Engineer: The target is a DUF3717 domain-containing protein from Burkholderia: MPAKVSTVTIEHVETTINSLKAKRRFVAVDIAIEMKLATLGELYGQMLCEHTTAVDLRDLTEEQRRLLTEAA

The starting nanobody, numbered sequentially rather than by an antibody scheme, is: EVQLVESGGGLVQPGGSLRLSCAASGFTESISAMSWVRQAPGKGLEWVATIIVPIRDIDYVDSVKGRFTISRDNAKKSLYLQMNSLRAEDTAVYYCAAVASSPDPSGRPGYYRGQGTLVTVSS

Structure prediction before any mutation:
């Protein structure tokens, strides 16, 4: 049941960032990708600073949850 | 009132250097990322460099690697672009851009861009 997905690991955040970087466009900048990278980078940076390896989904913002729990 | 104000543009000879600055003000949100983008005459916007602020993750377009350095002063919320070994093809209007996240539980990001500063590299 999907209600039991309760945490996101730092590895999941990292792989999502790397996937978005691979889609980055250098000509005709894609603002949506840049905004997604910034949102996830904020979370990743906080986890690195706090030495956190997983966070509860309930502690994420709506946008962070969307980016880490939604397919494409 | 959110503002991004670029400065430091000008006329410089090939091989020369310039340092661009961007002053950010009026942000109540946390700034998550800052970027330099540029637009050469008659062309679209080209991404140049980005810093993702909390992790200091820095990336550049290949054509400027080794020549340009992006940096940020966290205390002043200022962004810089040090441009060395300038070439004619670097001629463009350079814009500072920022992504800031809403402080509410939505975390919805906003995109902001300044008015630009002109860099002309010419003999």
């Amino acid at each position: 049941m999907p209600a039991k997905v309760s945490t996101v690991t730092i590895e999941h955040v990292e792989t999502t960032i790397n996937s978005l970087k691979a889609k980055r466009r250098f000509v005709a900048v894609d603002i949506a990708i840049e905004m997604k990278l910034a949102t996830l980078g904020e979370l990743y940076g906080q986890m690195l600073c706090e030495h956190t390896t997983a966070v509860d989904l309930r502690d994420l913002t709506e946008e962070q949850r969307r980016l880490l729990t939604e397919a494409a | 009132e959110v503002q991004l104000v670029e400065s430091g543009g000008g006329l410089v000879q090939p091989g020369g250097s310039l340092r661009l600055s961007c002053a950010a003000s009026g942000f109540t949100e946390s700034i998550s990322a800052m970027s330099w983008v540029r637009q050469a005459p008659g062309k679209g916007l080209e991404w140049v460099a980005t810093i993702i602020v909390p992790i200091r993750d820095i990336d550049y377009v290949d054509s400027v690697k080794g020549r340009f350095t992006i940096s940020r002063d966290n205390a002043k919320k200022s962004l810089y672009l040090q441009m060395n070994s300038l070439r004619a093809e670097d001629t463009a209007v350079y814009y500072c851009a920022a992504v800031a996240s809403s402080p509410d539980p939505s975390g919805r990001p906003g995109y902001y861009r300044g008015q630009g500063t002109l860099v002309t590299v010419s003999s």

Analyst: All structures and effects on binding here are predicted by a model, not measured in a laboratory.

Engineer: The first trial is A33L, in the nanobody's CDR1. What happens?

Analyst: The design is more likely to bind, by the model, and becomes the baseline. Alanine touches only target A38, whereas leucine also reaches E34 and L37, probably filling space along that helix. Elsewhere, binder V37 gains contact with target V29 and binder T50 with target R24. Binder I52 leaves target G41, and binder P105 loses its backbone hydrogen bond to target E62.

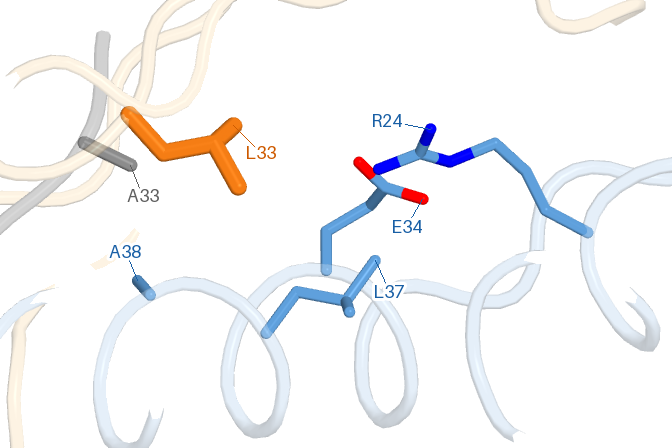
A33L with target R24, E34, L37 and A38, showing the old side chain in gray, the new one in orange and target residues in blue. Only one of the repeated predictions is pictured each time, with dashes for its possible hydrogen bonds; the text counts only contacts that most of the models share.

Engineer: With L33 in place, what about S32Y next door?

Analyst: The model finds it far less likely to bind. Serine rests against target A38 and E42 and hydrogen-bonds to E42. The tyrosine variant has no reliable placement, so I can only infer that the rigid ring fits poorly.

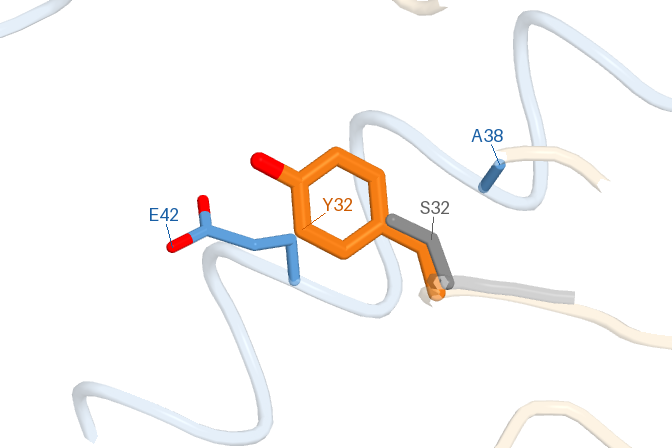
S32Y beside target A38 and E42.

Engineer: How does D57M, in CDR2, fare?

Analyst: Predicted binding becomes far less likely. Aspartate forms a salt bridge with target K21, which uncharged methionine cannot do, and the model no longer docks the nanobody with confidence. Losing the charge pair is a plausible cause.

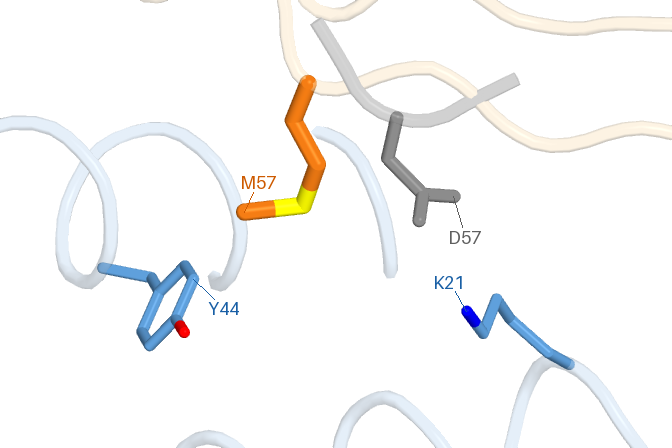
D57M with target K21 and Y44.

Engineer: And I55L, in the same loop?

Analyst: It is less likely to bind, by the model, so isoleucine stays. Leucine keeps the contact with target Y44 and adds G41, but binder P54 loses its own contact with G41. The different branching may unsettle the loop, though the contacts don't clearly explain the drop.

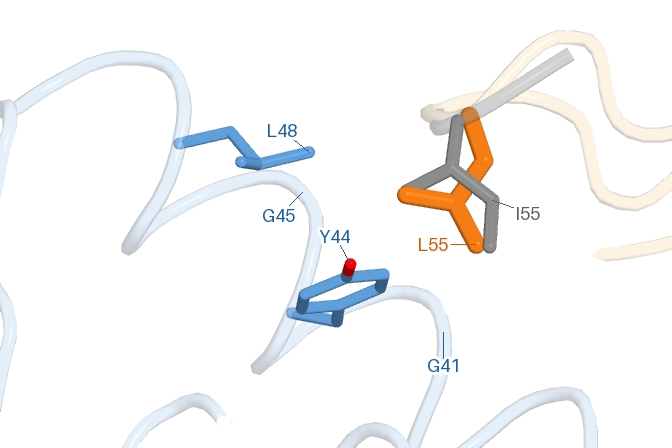
I55L near target G41, Y44, G45 and L48.

Engineer: What does Y111F do in CDR3?

Analyst: The predicted chance of binding hardly moves, and the baseline keeps tyrosine. Tyrosine lies against target I31 and M35, and phenylalanine against I31 alone. Neither the hydroxyl nor that M35 contact appears essential.

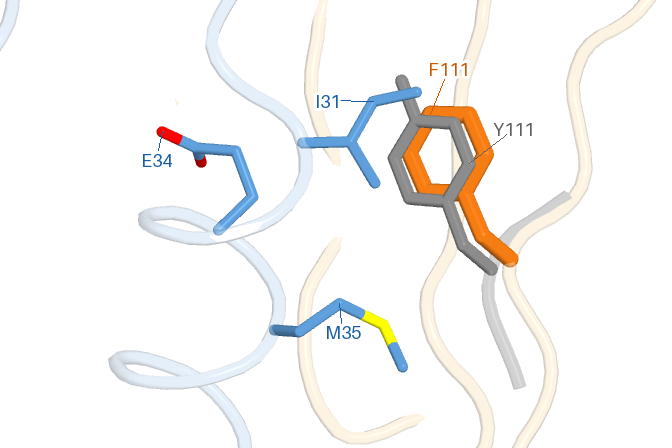
Y111F with target I31, E34 and M35.

Engineer: Back in CDR2, what comes of P54L?

Analyst: By the model, it is about as likely to bind, so it isn't kept. Proline contacts target G41 and E42, while leucine contacts E42 and G45, and binder I52 regains G41. The packing shifts along the helix without evident benefit.

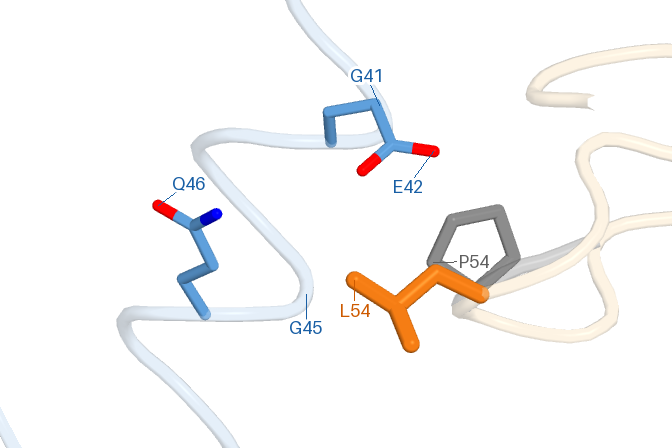
P54L alongside target G41, E42, G45 and Q46.

Engineer: What about T50W, at the start of CDR2?

Analyst: That design is far less likely to bind, according to the model. Threonine sits against target R24, and with tryptophan the arrangement of the complex is uncertain. The much larger side chain may crowd this part of the interface.

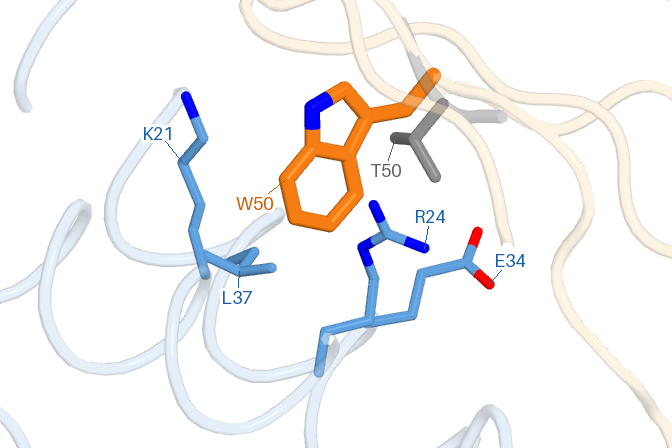
T50W with target K21, R24, E34 and L37.

Engineer: Returning to CDR1, how does L33V compare?

Analyst: The model makes binding far less likely. Leucine spans target E34, L37 and A38, while valine yields no dependable pose. Shorter reach can't be the whole reason, because the still smaller alanine does dock. Valine's branching next to the backbone may also be a poor fit.

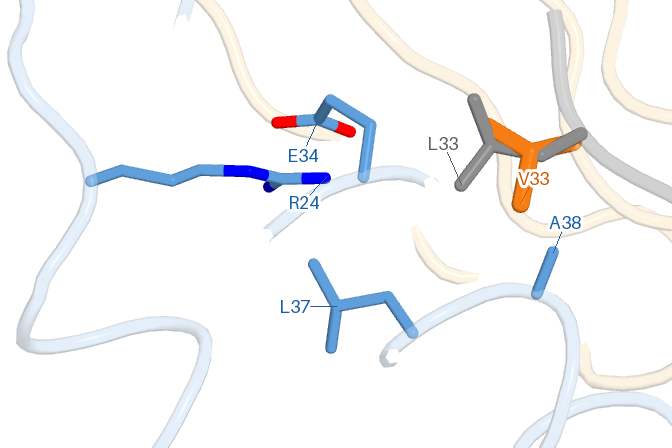
L33V with target R24, E34, L37 and A38.

Engineer: What does the substitution D57A do?

Analyst: It leaves the nanobody far less likely to bind, by the model. Alanine cannot make the salt bridge to target K21, and no trustworthy pose emerges. With both a long and a short neutral side chain faring badly, the negative charge is probably what matters.

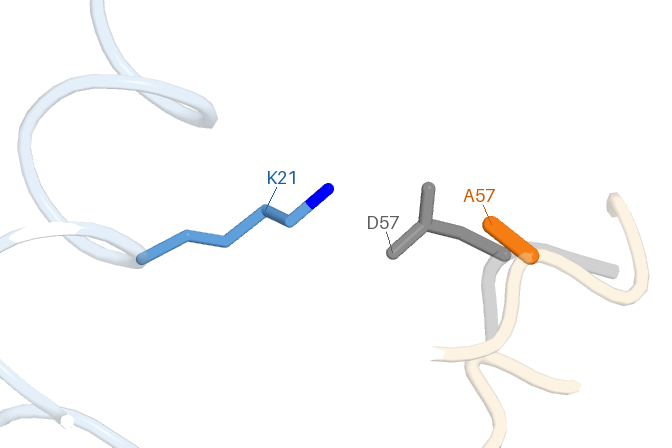
D57A laid onto the earlier design's pose, with target K21.

Engineer: And P54N?

Analyst: Binding is predicted to be about as likely as before, and proline stays. Where proline presses on target G41 and E42, asparagine only grazes those two and G45, while binder T50 gains a hydrogen bond to target R24. Together with P54L, this suggests a tolerant position.

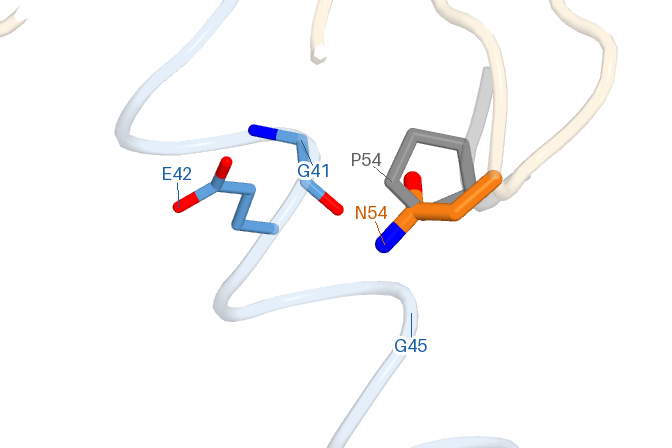
P54N near target G41, E42 and G45.

Engineer: How about S30D, in CDR1?

Analyst: The model sees no real change in the likelihood of binding, so the baseline stands. Serine just brushes target E42, and aspartate makes no consistent contact. This position seems to lie at the rim of the interface.

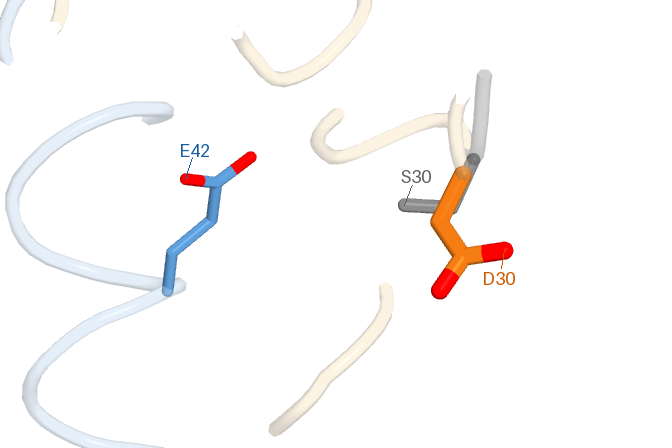
S30D with target E42.

Engineer: What happens with S32L?

Analyst: This variant is more likely to bind, by the model, and is the new baseline. Leucine keeps serine's contacts with target A38 and E42 but gives up the hydrogen bond to E42. It may cover the alanine and the glutamate's nonpolar stem better, while adapting in a way tyrosine's ring cannot.

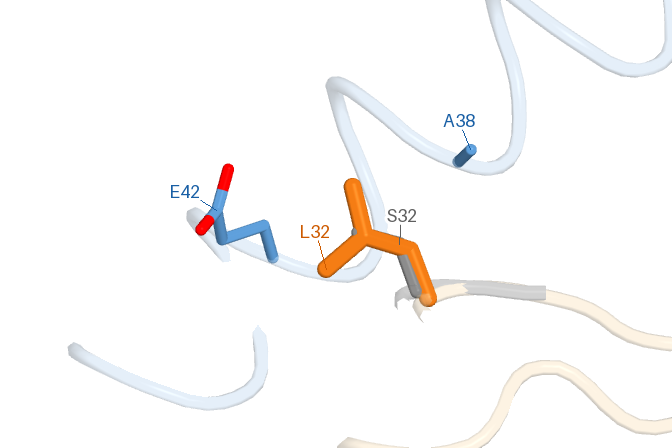
S32L beside target A38 and E42.

Engineer: With L32 and L33 carried forward, what does P109L do in CDR3?

Analyst: It is neither more nor less likely to bind in the prediction, so proline remains. Both side chains lean on target M35, and the larger one finds no additional partner.

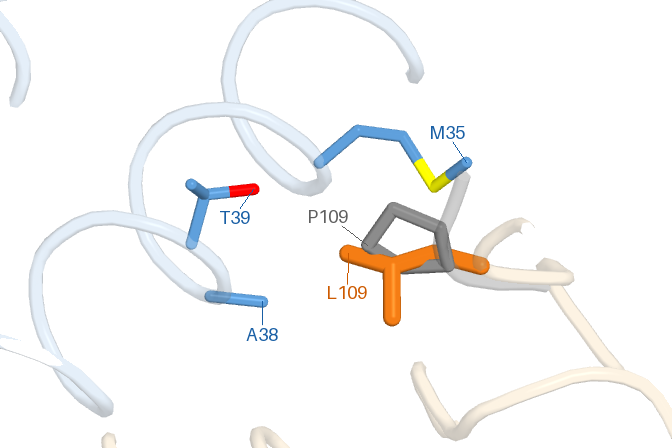
P109L with target M35, A38 and T39.

Engineer: And S101R, also in CDR3?

Analyst: The model rates it more likely to bind, and R101 joins the baseline. Serine by now only skims target E42, whereas arginine forms a salt bridge with it. A long, positive side chain plausibly suits this glutamate, which no longer has a hydrogen bond from binder position 32.

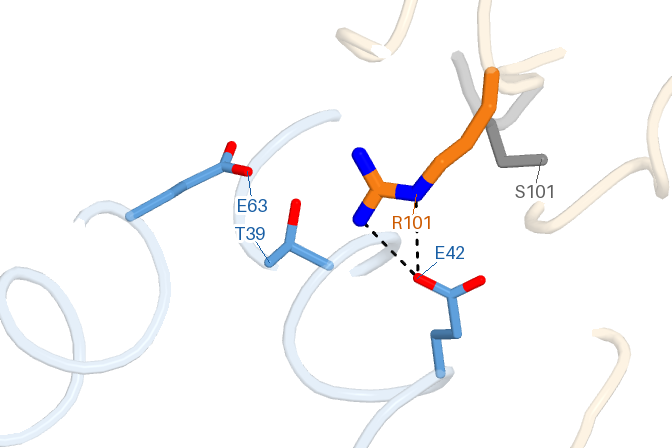
S101R with target T39, E42 and E63.

Engineer: How does I52T, in CDR2, turn out?

Analyst: Binding is far less likely, by the model. Isoleucine nestles against target L37, and the threonine variant cannot be placed with any certainty. Threonine is similarly branched but smaller and polar, which suggests that this spot needs hydrophobic bulk.

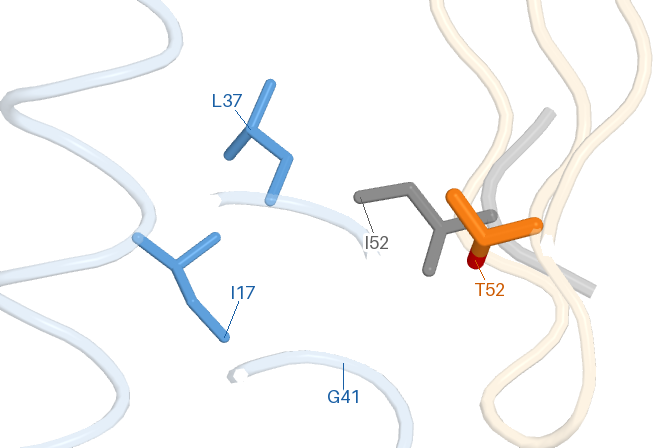
I52T near target I17, L37 and G41.

Engineer: What does T50W do now that the baseline includes L32 and R101?

Analyst: The prediction has it less likely to bind, so threonine stays. Here threonine contacts target R24 and hydrogen-bonds to both R24 and E34. Tryptophan does dock this time, against target K21, R24 and L37, but without those bonds. Binder S35 gains a hydrogen bond to target E34, yet binder L33 loses its packing with L37 and binder D59 its packing with K21. The ring seems to make its contacts at its neighbors' expense, consistent with crowding in both T50W trials.

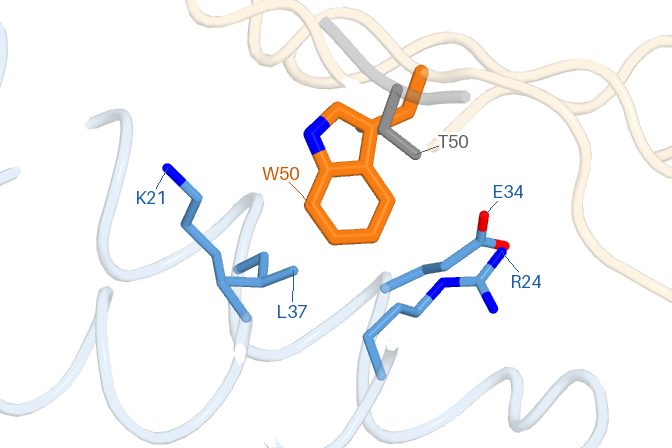
T50W in the design carrying L32 and R101, with target K21, R24, E34 and L37.

Engineer: Which design is best overall?

Analyst: The one carrying A33L, S32L and S101R. By the model, it is far more likely to bind than the start, though confidence in its interface is only moderate. Its sequence is: EVQLVESGGGLVQPGGSLRLSCAASGFTESILLMSWVRQAPGKGLEWVATIIVPIRDIDYVDSVKGRFTISRDNAKKSLYLQMNSLRAEDTAVYYCAAVARSPDPSGRPGYYRGQGTLVTVSS

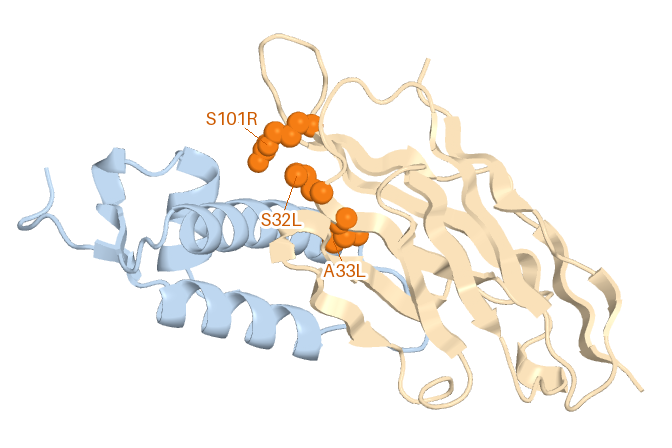
The whole final complex, with the target in pale blue, the binder in pale orange and the side chains that differ from the start as orange spheres.

Engineer: So what does this target want from a binder?

Analyst: The predictions favor nonpolar side chains along the target helix from E34 to Y44, flanked by charge pairs. Leucines at binder positions 32 and 33 cover the area around target A38, while isoleucines at 52 and 55 meet target L37 and Y44. A negative charge is favored at binder 57 for target K21, a long positive side chain at 101 for target E42, and a small hydrogen-bonding one at 50 for target R24 and E34. Binder D59 also pairs with target R24, and binder V99 and framework V37, L45 and W47 add packing, but no trial tests them.

The model disfavors tyrosine at binder 32, tryptophan at 50, threonine at 52 and loss of the charge at 57. Shape appears to matter as much as hydrophobicity, since even L33V and I55L make predicted binding less likely. The substitutions tried at 30, 54, 109 and 111 make little difference.